# Reshaping a minibinder's interface with a GNAT acetyltransferase

The starting design is a 64-residue minibinder that rests its strands against a helix of a GNAT family acetyltransferase from Alphaproteobacteria.

Target sequence: MAQGFRPIRDDEIDTVIALWDRAGMTRPWNPPRADIEAIRANPKSALLVACADGVPVASVVVEDGGHRAWVYYLCADPARRGEGWGGRAMAAAEDWARAHGHTKLQLLVRRSNAPVMGFYEHLGYEESAVAVLQKWLDPERERAFRENPDAH

Starting binder: KEFTVTPIKKLNNDEYIYLYIKDDDGYEYFAAFKKEDKIYMFYDEVTGSSKEFDSLEDLLDFIA

All structures and binding effects here are inferred by computation, not observed in experiments.

The binder's Tyr16, Tyr18, Tyr20, Phe30, Ala32, Met41 and Tyr43 cover the target helix from Ala114 to His122. Binder residues 27, 29, 42 and 44 meet the target loop from Arg81 to Glu83, while the binder loop spanning 43 to 50 reaches toward the target's Ala23, Ala76 and Asn113. Each variant is built on, and compared with, the best design so far: the parent sequence.

## Tyrosine 20 to asparagine, alanine 31 to isoleucine

Tyr20 rests against the target's His122, and Ala31 grazes its Pro115. Introduce these replacements and what you get is a decline in predicted binding. The complex cannot be placed reliably, so neither can be singled out.

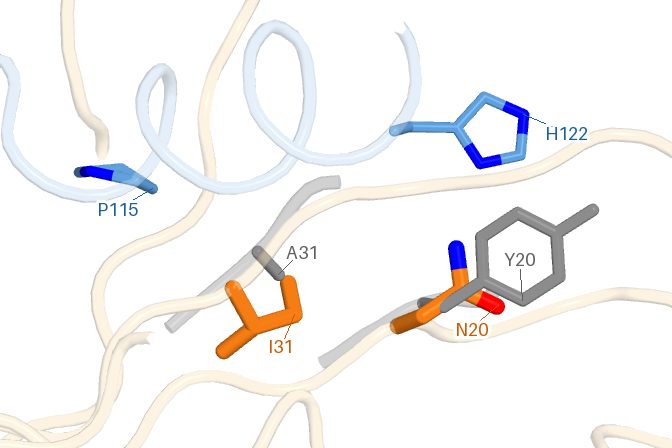
Tyrosine 20 to asparagine and alanine 31 to isoleucine, with old side chains gray, new ones orange, and target Pro115 and His122 blue. Here and below, any dashes link polar atoms that lie close in one sampled model; a bond that most other predictions lack is treated as absent in the text.

## Threonine 47 to serine

Thr47 sits against the target's Ala23. Predicted affinity after the replacement: improved. Ser47 only brushes target Ala23, Met25 and Leu74, and the binder's Lys10 gains a salt bridge to target Glu121. Shedding a methyl group may let the loop settle more easily. Ser47 joins the parent sequence.

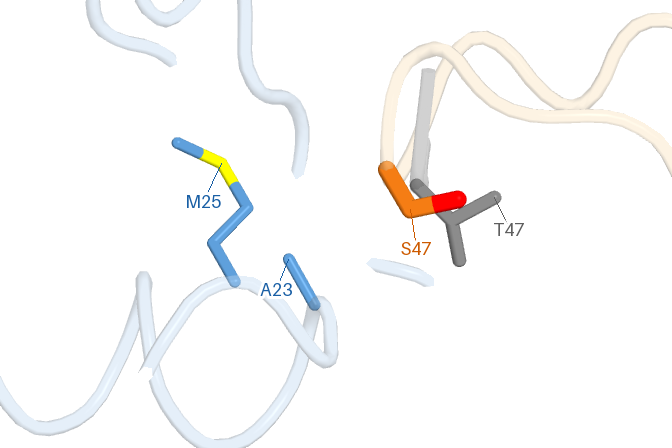
Threonine 47 to serine, with target Ala23 and Met25.

## Tyrosine 20 to serine, methionine 41 to histidine

Here the replacements fall on Tyr20, against target His122, and Met41, against target Pro115: modelled binding worsens sharply. No dependable pose emerges. Losing nonpolar cover over the helix is a plausible cause.

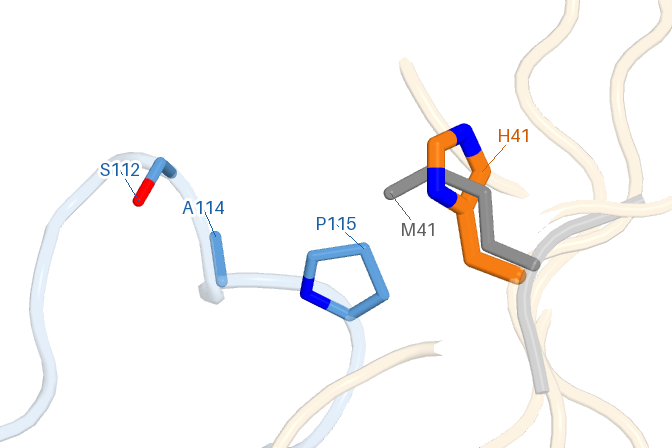
Methionine 41 to histidine, with target Ser112, Ala114 and Pro115.

## Valine 46 to alanine, serine 49 to glutamate

Val46 contacts the target's Ala23, Ala76, Pro78 and Arg81, while Ser49 skims its Asn113. Swap in alanine and glutamate and the design ends up a much stronger predicted binder.

Ala46 keeps target Ala23 and Pro78, Glu49 lightly touches target Arg27, Arg110 and Asn113, and the binder's Glu28 gains a backbone hydrogen bond with target Gly82. Less bulk at 46 could help, as could a negative charge near the arginines. Both replacements carry forward.

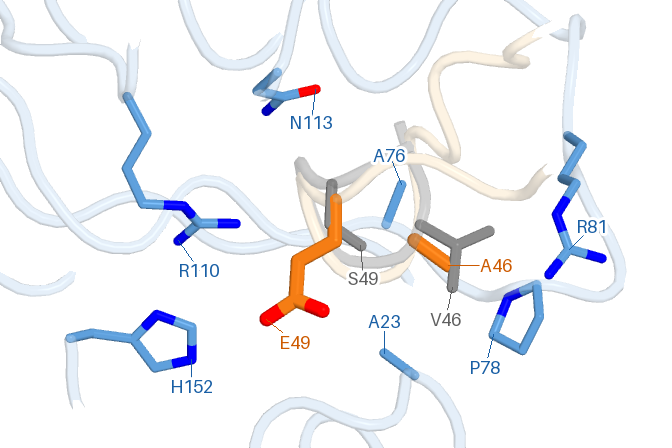
Valine 46 to alanine and serine 49 to glutamate, with target Ala23, Pro78, Arg110 and Asn113.

## Tyrosine 43 to phenylalanine, serine 50 to valine

Tyr43 lies against target Pro115, Val116 and Phe119, and Ser50 hydrogen-bonds to target Asn113. Remove both hydroxyls this way and you get a steep decline in predicted binding. Phe43 now meets only Asn113 and Val116, Val50 cannot make serine's hydrogen bond, and the binder's Gly48 loses its own bond to Asn113. Either hydroxyl may help position the loop.

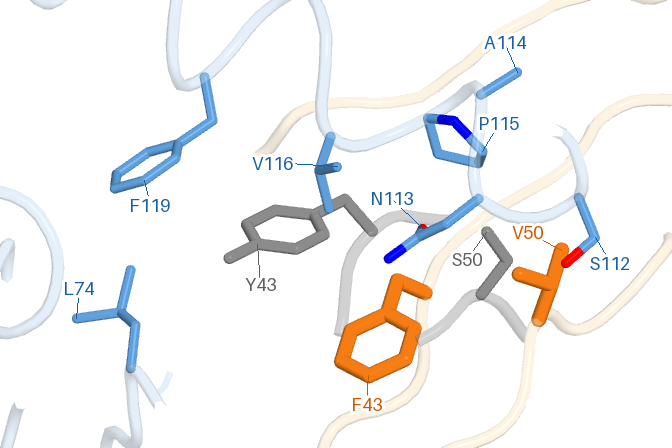
Tyrosine 43 to phenylalanine and serine 50 to valine, with target Asn113, Pro115, Val116 and Phe119.

## Glutamate 45 to isoleucine

Glu45 leans on the target's Ala76. Computed affinity with isoleucine: greatly reduced. Ile45 reaches target Leu74 and Phe119, while the binder's Tyr43 loses Phe119. The new hydrophobic contact seems to displace an existing one.

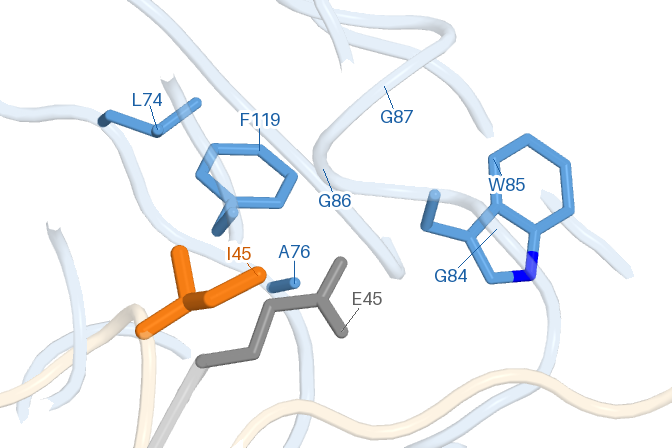
Glutamate 45 to isoleucine, with target Leu74, Ala76 and Phe119.

## Glycine 48 to phenylalanine

Gly48 hydrogen-bonds through its backbone to target Asn113. With phenylalanine here, predicted binding worsens severely. The ring finds target Met25 and Tyr73, but the hydrogen bond disappears. The loop may need glycine's small size or backbone freedom.

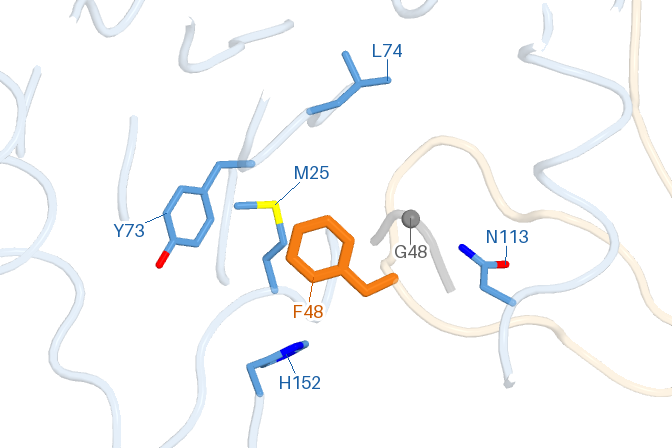
Glycine 48 to phenylalanine, with target Met25, Tyr73 and Asn113.

## Lysine 10 to asparagine, aspartate 44 to proline

In the parent sequence, Lys10 just reaches target Glu121, and Asp44 forms a salt bridge with target Arg81. Swap in this pair and the binder ends up far weaker in prediction. Its placement is uncertain, though proline's rigid backbone could be distorting the loop.

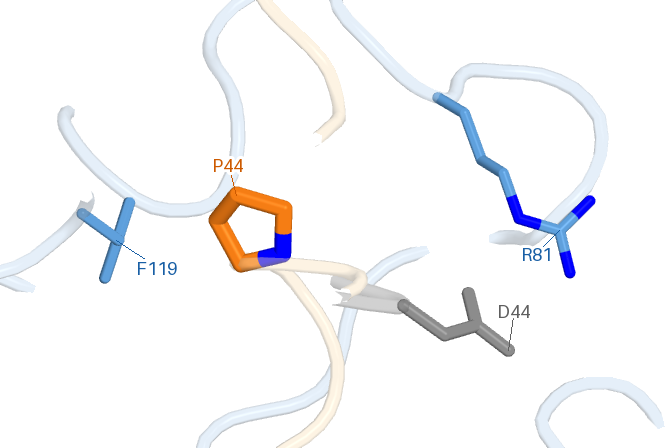
Aspartate 44 to proline, laid onto the earlier design's pose, with target Arg81 and Phe119.

## Serine 47 to leucine, glutamate 49 to glutamine

Ser47 brushes the target's Ala23, Gly24 and Met25, and Glu49 its Arg27, Arg110 and Asn113. Introduce both replacements and the result is a large drop in expected binding. Leu47 finds no lasting contact, and Gln49 grazes only Asn113. Added bulk, lost charge or both could be responsible.

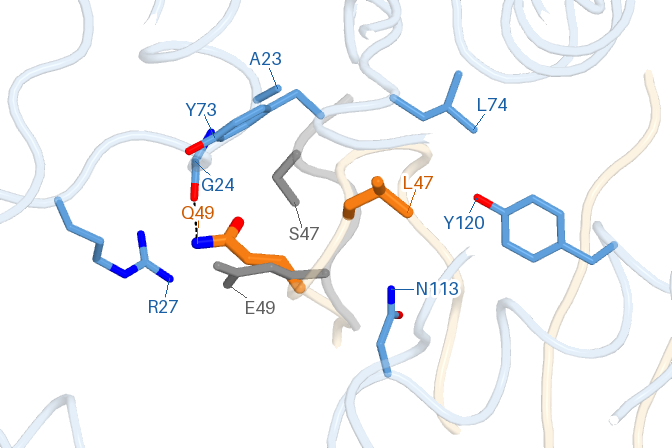
Serine 47 to leucine and glutamate 49 to glutamine, with the old binder laid onto the new pose beside target Ala23, Arg27 and Asn113.

## Tyrosine 43 to leucine, serine 47 to threonine

Tyr43 spans target Pro115, Val116 and Phe119, while Ser47 lies near target Ala23. Modelled affinity after these replacements: reduced. Leu43 misses Phe119, Thr47 presses on Ala23, and the binder's Tyr16 and Tyr18 shift along the helix. Threonine already fared worse than serine, so leucine's share is unclear.

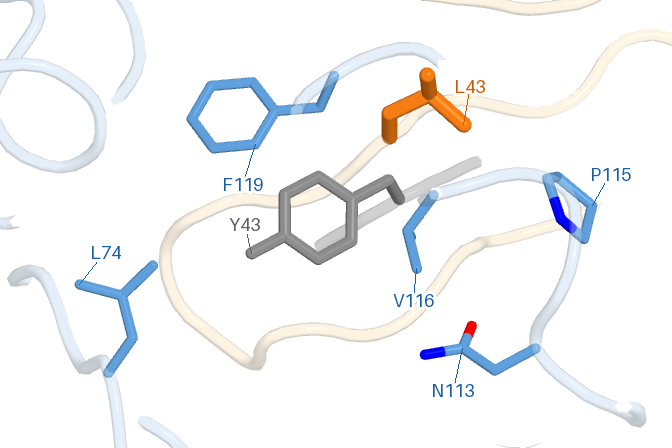
Tyrosine 43 to leucine, with target Pro115, Val116 and Phe119.

## Tyrosine 18 to aspartate, alanine 32 to isoleucine

Tyr18 covers the target's Ala114 and Met117, and Ala32 its Pro115. For this pair, computed binding worsens greatly. There is no trustworthy pose to inspect, but a charge on a nonpolar patch or crowding at Pro115 could each be costly.

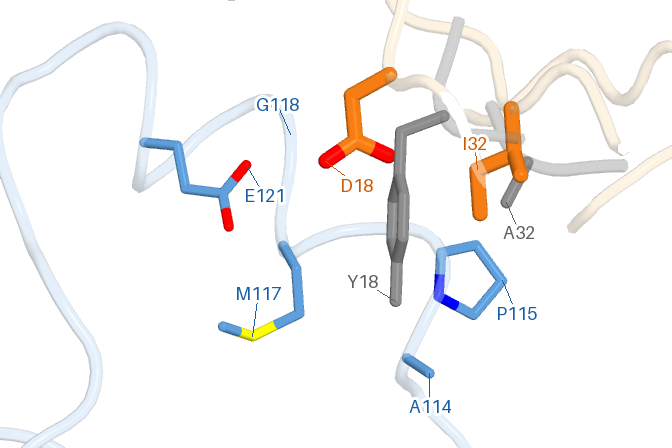
Tyrosine 18 to aspartate and alanine 32 to isoleucine, with target Ala114, Pro115 and Met117.

## Glutamate 45 to glutamine

Glu45 touches target Ala76. Swap in its neutral counterpart and the design ends up a weaker predicted binder. Gln45 makes a backbone hydrogen bond with Ala76, so the contacts do not explain the loss. The charge itself may matter.

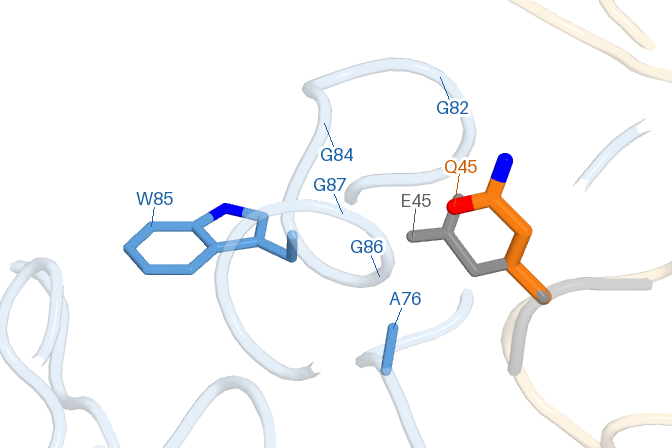
Glutamate 45 to glutamine, with target Ala76 and Gly82.

## Tyrosine 43 to glutamine, glutamate 49 to phenylalanine

Tyr43 reaches target Phe119, and Glu49 lies near target Arg27 and Arg110. Introduce these replacements and you get a decline in modelled binding. Gln43 holds target Asn113, Pro115 and Val116 but not Phe119, and Phe49 merely skims target Ala23. The binder's Gly48 also loses its hydrogen bond, suggesting a rearranged loop.

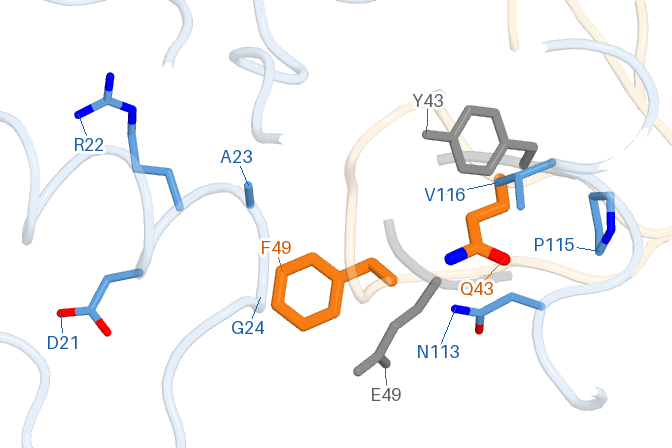
Tyrosine 43 to glutamine and glutamate 49 to phenylalanine, with target Ala23, Asn113, Pro115 and Val116.

## Serine 50 to threonine

Ser50 bonds to the target's Asn113 and rests on its Pro115. Expected affinity with threonine: reduced. Thr50 keeps Pro115 but loses the hydrogen bond, perhaps because its extra methyl turns the hydroxyl away.

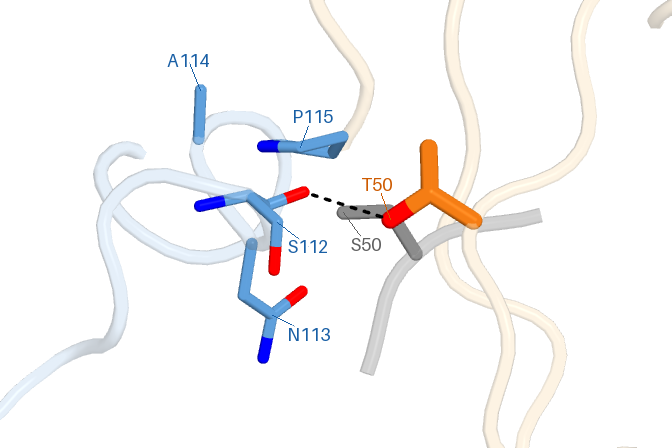
Serine 50 to threonine, with target Asn113 and Pro115.

## Glutamate 45 to leucine, serine 47 to asparagine

This variant alters Glu45, beside target Ala76, and Ser47, near target residues 23 to 25: predicted binding worsens substantially. Leu45 meets target Gly86 and Phe119, while Asn47 makes only glancing contacts. As with isoleucine at 45, the binder's Tyr43 loses Phe119, hinting at the same competition.

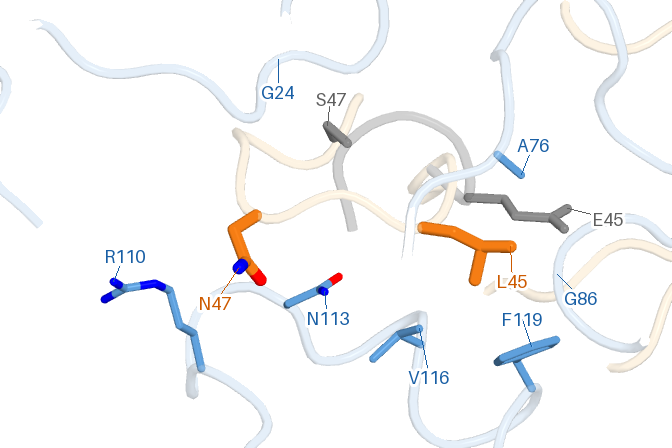
Glutamate 45 to leucine and serine 47 to asparagine, with target Gly24, Ala76, Gly86 and Phe119.

## Tyrosine 27 to arginine, glycine 48 to tyrosine

Tyr27 lies over target Gly82 and Glu83, and Gly48 bonds to target Asn113. Swap in both replacements and computed binding ends up weaker. Arg27 forms a salt bridge with Glu83, while Tyr48 trades the Asn113 bond for contact with target Met25 and Arg27. Given phenylalanine's result at 48, losing glycine is the likelier cause.

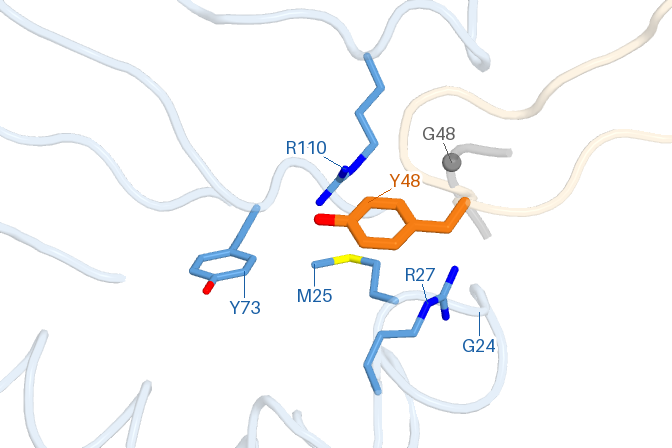
Glycine 48 to tyrosine, with the old binder laid onto the new pose beside target Met25 and Arg27.

## Glutamate 28 to aspartate, alanine 32 to serine

Glu28 hydrogen-bonds to target Gly82 and His122, and Ala32 sits on target Pro115. Introduce this pair and what you get is a large decline in predicted binding. The pose is unresolved. A shorter acid might fall short of His122, or a hydroxyl might suit Pro115 poorly.

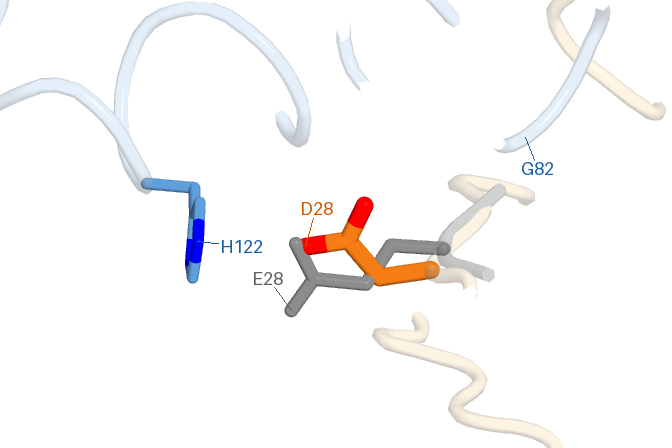
Glutamate 28 to aspartate, with target Gly82 and His122.

## Tyrosine 27 to lysine, aspartate 44 to leucine

Tyr27 contacts target Gly82 and Glu83, and Asp44 pairs with target Arg81. Predicted affinity after these replacements: improved. Lys27 keeps Gly82, and Leu44 only grazes Arg81, so that salt bridge appears dispensable. Neither contact explains the gain, which may come from resettling: the binder's Met41, Glu45 and Ala46 now meet target Ala114, Arg81 and Met25, respectively. Both replacements are kept.

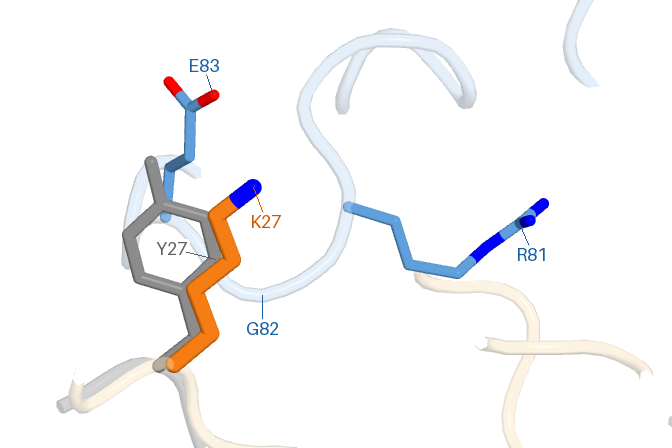
Tyrosine 27 to lysine, with target Arg81, Gly82 and Glu83.

## What this target wants from a binder

The best design carries Lys27, Leu44, Ala46, Ser47 and Glu49. It is predicted to bind far better than the start, with a confidently modelled interface.

Final sequence: KEFTVTPIKKLNNDEYIYLYIKDDDGKEYFAAFKKEDKIYMFYLEASGESKEFDSLEDLLDFIA

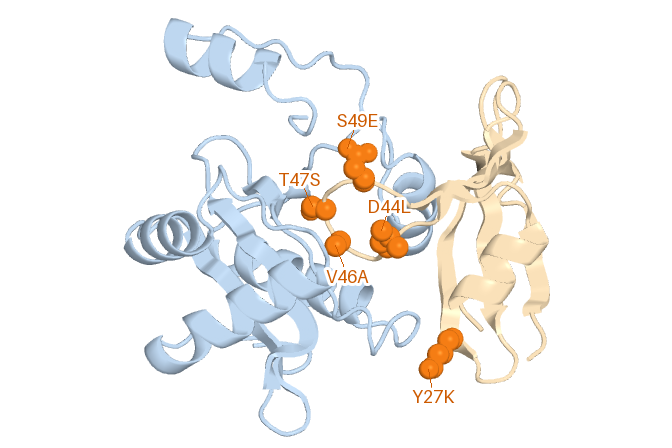
The final complex, with the target pale blue, the binder pale orange, and side chains that differ from the start as orange spheres.

The predictions favor a largely aromatic, nonpolar face against the target helix. The binder's Tyr18, Tyr20, Ala32 and Met41 look worth keeping, though each was replaced only alongside another residue. Phe30 is central but untested. Every variant replacing Tyr43, always as part of a pair, fares worse and loses that position's contact with target Phe119.

In the binder loop, they favor small residues and acids: Glu45, Ala46, Ser47, Gly48, Glu49 and Ser50. Single replacements support the choices at 45, 47, 48 and 50. In the final model, this stretch hydrogen-bonds to the target's Leu74, Ala76, Gly82, Ser112, Asn113 and His152. Binder positions 27 and 44 accept lysine and leucine together.

The predictions argue against hydrophobic or neutral side chains at binder position 45, extra bulk at 47, rings at 48 and branching at 50. In this loop, added nonpolar contact seldom appears to repay the hydrogen bonds and packing it disturbs.